Engineer: What surface does this binder cover on its target, replication initiator protein A from Lacticaseibacillus?

Target: MERFIYYSKPEVESPDFLKLPKTLIYGRRYSSLISSAKLAYVVLRDRLEWSVRNGCYDENGNVFCIYTNVDLAETLRITATGTVAAIKHSLSDVGLLYQVRVGQNMPNHLYIGQPVDHFNDVATIENKLKSNATEFMPLDDSARGWIQ

Starting binder: MRIIRVEVYGQSKWTVKFYDKNNNLLLQEKDVIPDEDLYLYLEVPLGASYVVVEDPNGDDEEFDIDKQ

Predicted starting complex, target first:
Amino acid sequence: MERFIYYSKPEVESPDFLKLPKTLIYGRRYSSLISSAKLAYVVLRDRLEWSVRNGCYDENGNVFCIYTNVDLAETLRITATGTVAAIKHSLSDVGLLYQVRVGQNMPNHLYIGQPVDHFNDVATIENKLKSNATEFMPLDDSARGWIQ
Amino acid sequence: MRIIRVEVYGQSKWTVKFYDKNNNLLLQEKDVIPDEDLYLYLEVPLGASYVVVEDPNGDDEEFDIDKQ
């Protein structure tokens, strides 16, 4: 068994992340999405960075990506038949994916929607977490004076 | 028995998948061949809301059953 590798304080700031929008987790609009659909969104959103570098935009400047169901299933380690298509349908239903047929024998263009938080669910959740943390970790005068 | 016609984008061996409105897979048919005009004639299972046709590379197209 390999040794456990702890994070030291400076290592917590590692740059190797996929960007998961908080509203996908906290927003009521996306509560119907199963976890693998949220991961699929994150993978697709990450693919857009390659798309920008490789000139994958339409005549209106909208960025698209190319990602087949076979490739997406492989990336996400999904083996159940039909799961990727159902995931893509669920993302489309909430405005996070729009798939366009470009032409015969050409791969589809996938447009990735920007998440919205019309009810400010993210701020509501984060305010509750700050309030609970403040009660649990009281700020005495010595702590208050050392906030850097 | 309900049969729908969908137009696909190429001659291929299509995998046809039917889903209910809750995104449950109801039925899958493999190696479905379109006619020379690129039409698939599909028997719709009870409870199906949409159908996905997928080529061997994993490029797909979705059709709303009630609009066919």

Analyst: It covers a helical face, including the target's N69, T81, G82 and H89, and extends to Q99 and the loop from R101 to N108. Residues numbered 68 or higher here are the target's, and the rest are the binder's. All structures and binding outcomes are computed, with no experiment behind them.

Engineer: Does Y50W push the binder's predicted affinity up or down?

Analyst: Neither, it seems. Y50 rests against the target's H89, and tryptophan reaches A86 too, without clear benefit. The starting design remains the running best.

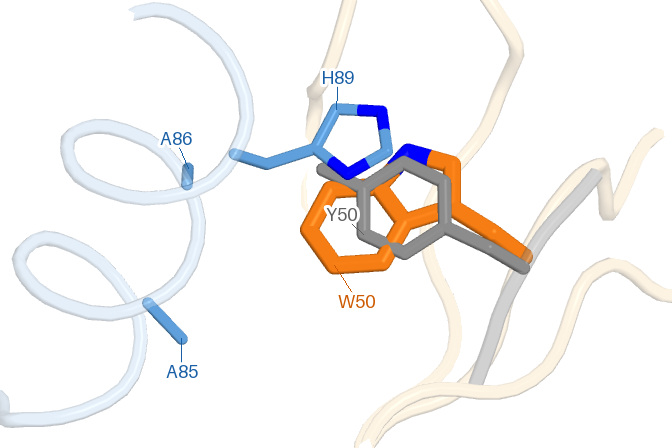
Y50W near A85, A86 and H89, with the old side chain gray, the new one orange and target residues blue. These views use one predicted model apiece and draw its polar contacts as dashes; the text counts only contacts that most of the models share.

Engineer: Should D60T/E61S bind worse than the running best?

Analyst: Yes, far worse in the prediction, with no reliable placement on the target. Strand residue D60 normally forms a salt bridge with the target's K88 and hydrogen bonds to N69, Q99 and N108, while E61 only grazes Q99. Losing D60 is the likelier cause, though the changes come together.

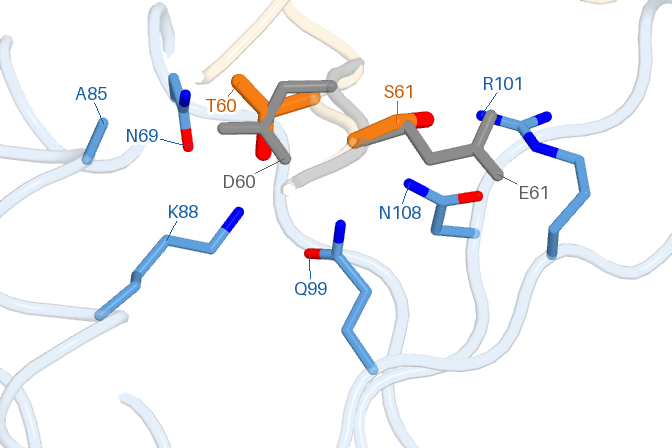
D60T/E61S laid onto the earlier pose, near N69, K88, Q99 and N108.

Engineer: Which way does modelled binding move with Y19I?

Analyst: Downward. From the second strand, Y19 hydrogen-bonds to the target's G82 backbone and lies against G82, A85 and A86. Isoleucine has no hydroxyl and keeps only A86, which probably explains the decline.

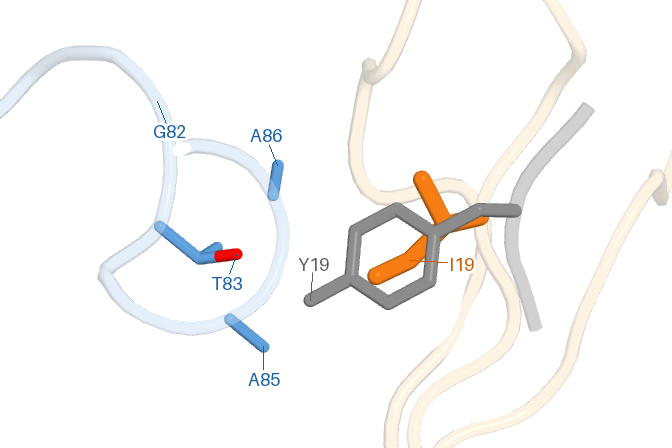
Y19I beside G82, A85 and A86.

Engineer: Does G58D/D60S raise or lower expected affinity?

Analyst: It lowers it sharply, and the mutant finds no dependable pose. G58 normally makes a backbone hydrogen bond with the target's N69, and D60 holds the polar network. Either change could be responsible.

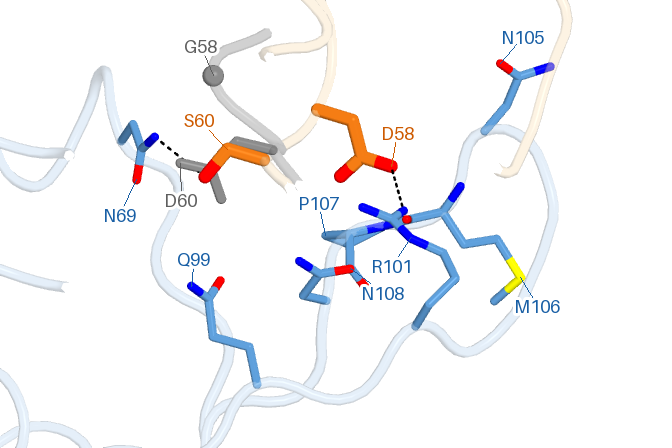
G58D/D60S near N69, Q99, R101 and N108.

Engineer: Is K17F predicted to bind worse?

Analyst: No, better, so it becomes the running best. The second-strand lysine only skims the target's G82 and A85, whereas phenylalanine settles onto G82. Glycine leaves the helix surface exposed, which plausibly suits a flat ring. The binder's E54 also gains a hydrogen bond to T81.

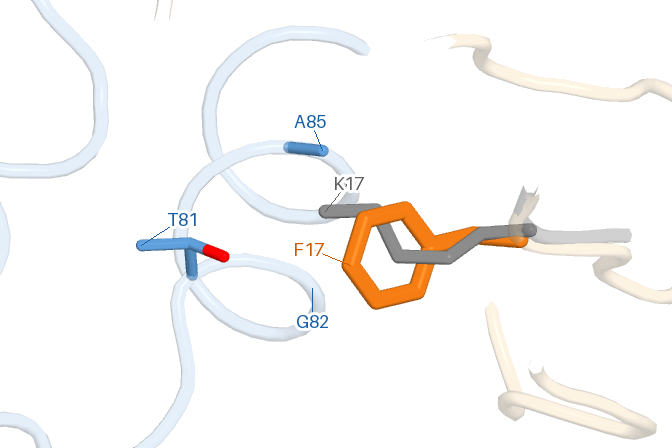
K17F near T81, G82 and A85.

Engineer: What direction does the prediction take for Y19W/N57F?

Analyst: Steeply downward. Tryptophan still covers the target's G82 and A86 but loses the hydrogen bond. Loop position 57 hardly meets T68 and V70 with either side chain. Bonds from Y9 to R101 and E54 to T81 also go, and the blame can't be divided.

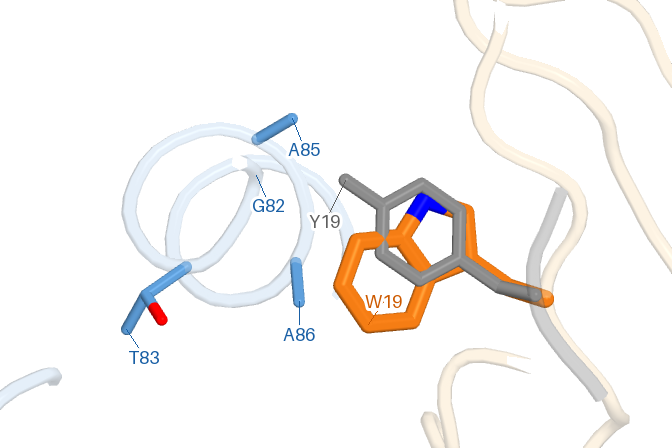
Y19W beside G82, A85 and A86.

Engineer: Does G58T move modelled affinity up or down?

Analyst: Far down. The backbone bond to the target's N69 disappears, as does D60's backbone bond to Q99. A branched side chain seems to disturb this strand's close approach.

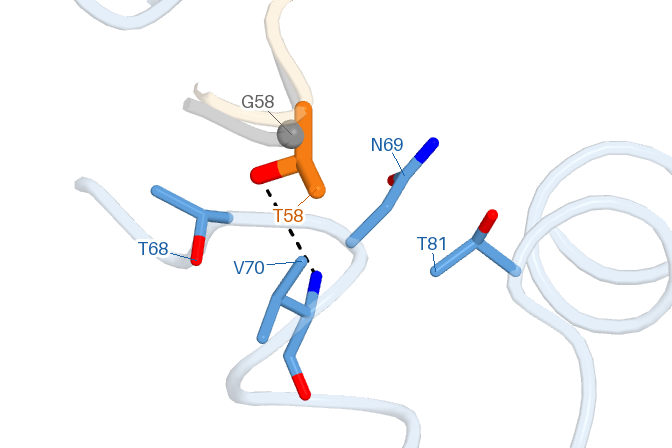
G58T near T68, N69 and V70.

Engineer: Should we expect E54F to bind worse?

Analyst: Yes, much worse. Strand residue E54 hydrogen-bonds to the target's N69 and T81. Phenylalanine can do neither and merely brushes V70, and G58 also loses its bond to N69. This spot appears to need a polar partner.

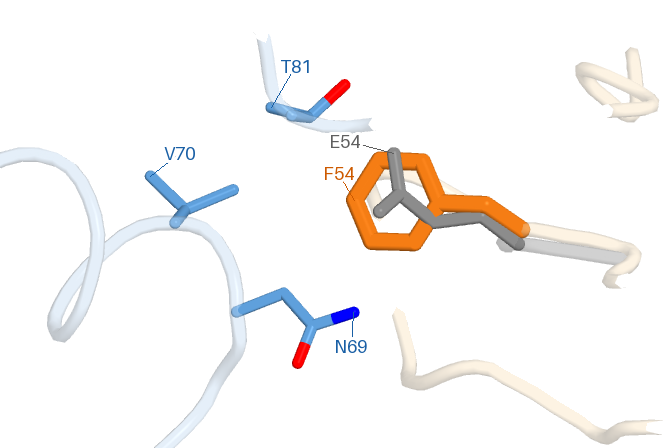
E54F near N69, V70 and T81.

Engineer: Is there any shift in computed binding with N57L?

Analyst: No clear one, so the running best stands. Both side chains sit at the fringe of the target's T68 and V70, presumably with little to gain or lose.

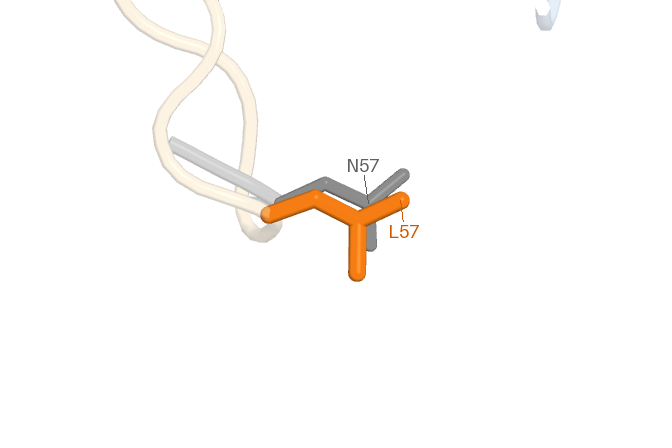
N57L, with no target residue close enough to draw.

Engineer: Does Y9A/G10E send predicted affinity up or down?

Analyst: Up, and both loop changes carry forward. Alanine gives up tyrosine's hydrogen bond to the target's R101 but still touches it. Where glycine had no lasting contact, E10 meets Q104 and hydrogen-bonds to the N105 backbone. E61 also gains a salt bridge with R101. Neither change can take sole credit.

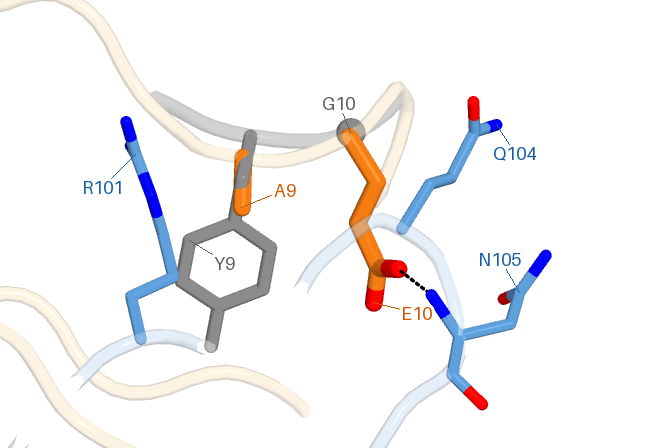
Y9A/G10E near R101, Q104 and N105.

Engineer: Should I33E/Y50W bind worse than that running best?

Analyst: No, it is predicted to bind better, and both changes stay. W50 again adds the target's A86 to H89, while loop position 33 makes no steady contact before or after. E10 gains contact with N105, and N57 a backbone bond to T68. Since Y50W alone was neutral earlier, the contacts don't establish the cause.

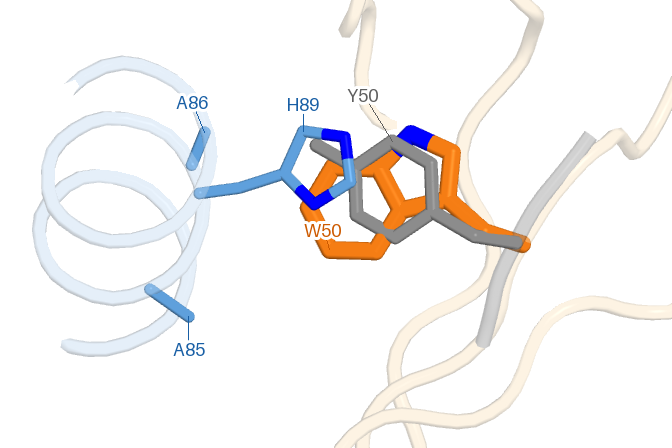
Y50W beside A85, A86 and H89.

Engineer: Which way does expected binding go with G58N?

Analyst: Sharply downward. Asparagine keeps the backbone bond to the target's N69 and even adds contact with V70, though N57 loses its bond to T68. Taken with the other replacements here, this suggests that glycine's small size or backbone freedom matters beyond that one bond.

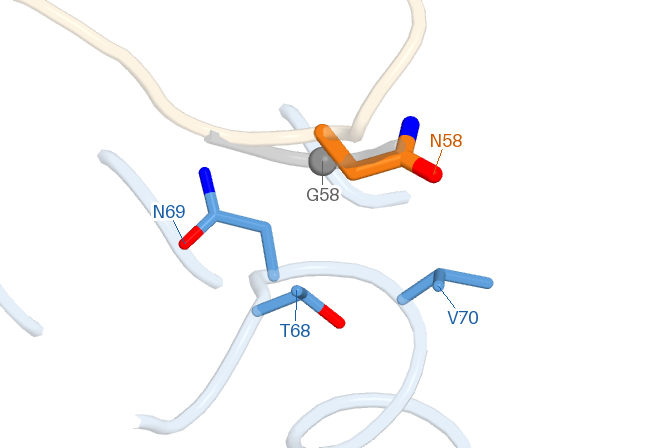
G58N near T68, N69 and V70.

Engineer: Does Y19N raise or lower modelled affinity?

Analyst: It lowers it. The bond to the target's G82 and the contact with A86 both vanish. Asparagine is polar but probably too short to reach.

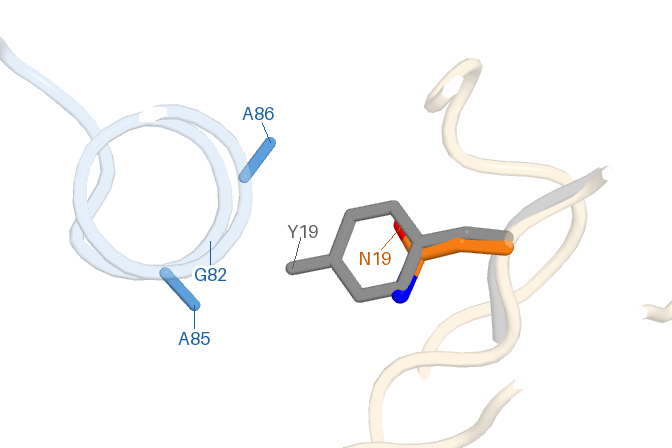
Y19N near G82, A85 and A86.

Engineer: Is F17I/D59Q expected to bind worse?

Analyst: Yes, far worse. Isoleucine scarcely reaches the target's G82, which the ring covered. In the strand at 59, glutamine keeps the P107 contact and the bond to N108's backbone, but loses the charge and the snug fit against N108. Either change may contribute.

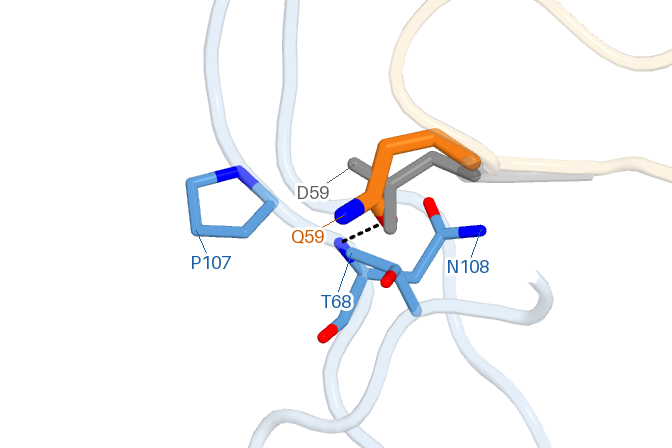
D59Q near T68, P107 and N108.

Engineer: Where does A9Y/E54F take predicted binding?

Analyst: A long way down. Tyrosine touches the target's Q104 as well as R101, but E10 lets go of N105, and F54 forfeits the bonds to N69 and T81. E54F alone was very damaging earlier, so it could account for this.

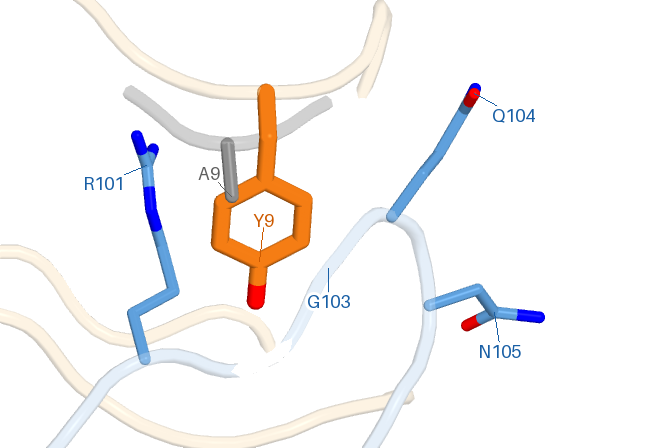
A9Y near R101, Q104 and N105.

Engineer: Does Y19M/P56W push computed affinity up or down?

Analyst: Strongly down. Methionine retains the target's A86 but loses the G82 bond. The loop proline barely met V70, and tryptophan finds no stable partner. E54 also leaves T81. Removing proline might loosen the loop, but that isn't tested separately.

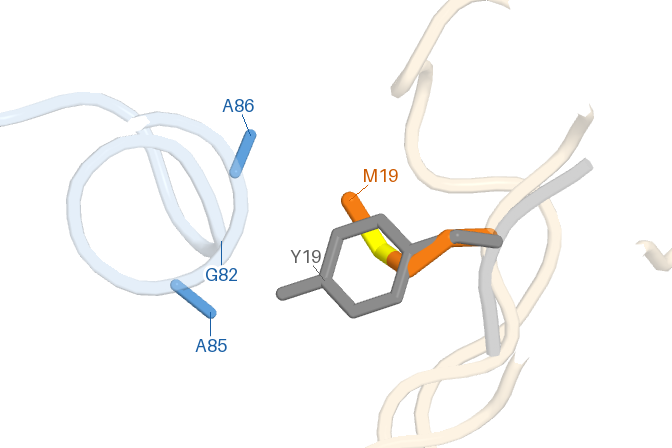
Y19M beside G82, A85 and A86.

Engineer: Should A9D bind worse than the running best?

Analyst: No, the prediction improves, and it is kept. Aspartate preserves alanine's contact with the target's R101 and adds a salt bridge. E10 and D55 now bridge to R101 too, and W14 leans against it. An acidic cluster appears to suit this positive side chain.

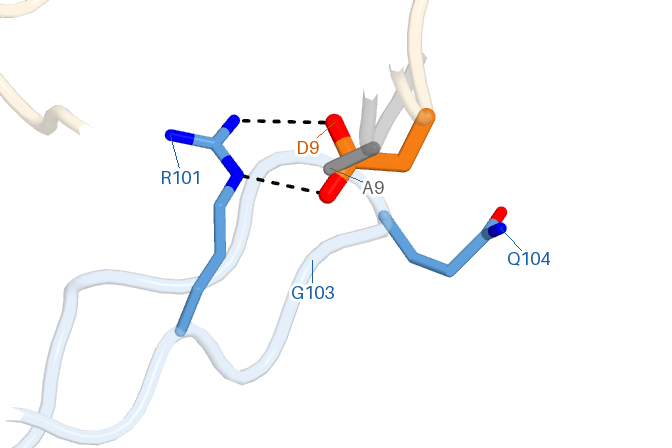
A9D near R101, G103 and Q104.

Engineer: What is the expected direction for Y19F/D59E?

Analyst: Downward. E59 keeps aspartate's contacts with the target's R101, P107 and N108. F19 covers G82, A85 and A86 but lacks the hydroxyl that bonds to G82. That loss is shared by every replacement at 19, making it the likelier cause, though D59E isn't ruled out.

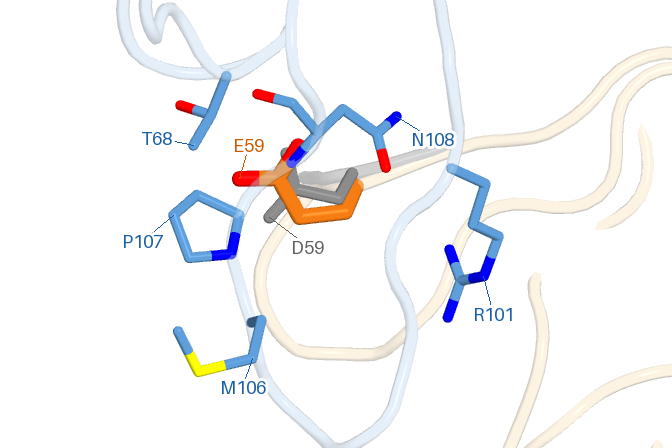
D59E near R101, P107 and N108.

Engineer: Does D9Y/E10S move predicted affinity up or down?

Analyst: Far down. Tyrosine still touches the target's R101 and gains a backbone bond to Q104, but serine loses N105 and only grazes Q104. The salt bridges from 9, 10 and D55 to R101 all disappear, supporting the value of the acidic cluster.

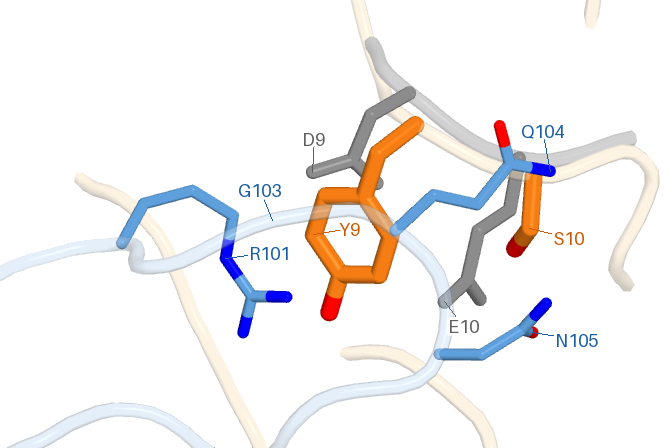
D9Y/E10S near R101, Q104 and N105.

Engineer: Which design is best overall?

Analyst: The one carrying Y9D/G10E/K17F/I33E/Y50W. It is predicted to bind far better than the start, with a confidently modelled interface.

Its sequence: MRIIRVEVDEQSKWTVFFYDKNNNLLLQEKDVEPDEDLYLYLEVPLGASWVVVEDPNGDDEEFDIDKQ

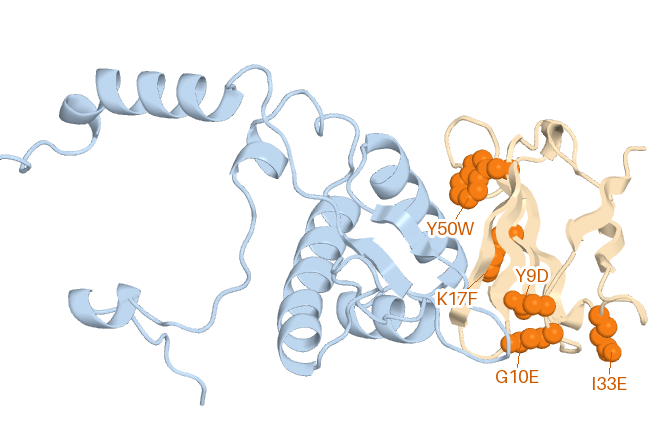
The whole final complex, target pale blue and binder pale orange, with side chains that differ from the start as orange spheres.

Engineer: So what does this target want from a binder?

Analyst: The predictions favor acidic residues at binder positions 9, 10 and 55 around the target's R101. Along the helix, they favor an aromatic ring at 17 over G82, tyrosine at 19 bonding to G82's backbone, and tryptophan or tyrosine at 50 beside H89. They also favor keeping the polar core: E54 for N69 and T81, glycine at 58 against N69, D59 beside P107 and N108, and D60 for K88, N69 and Q99, although the evidence for 59 and 60 comes from paired changes.

Position 57 tolerates leucine. The changes to avoid are adding a side chain at 58, replacing Y19, stripping the acids around R101, and trading E54's hydrogen bonds for hydrophobic bulk.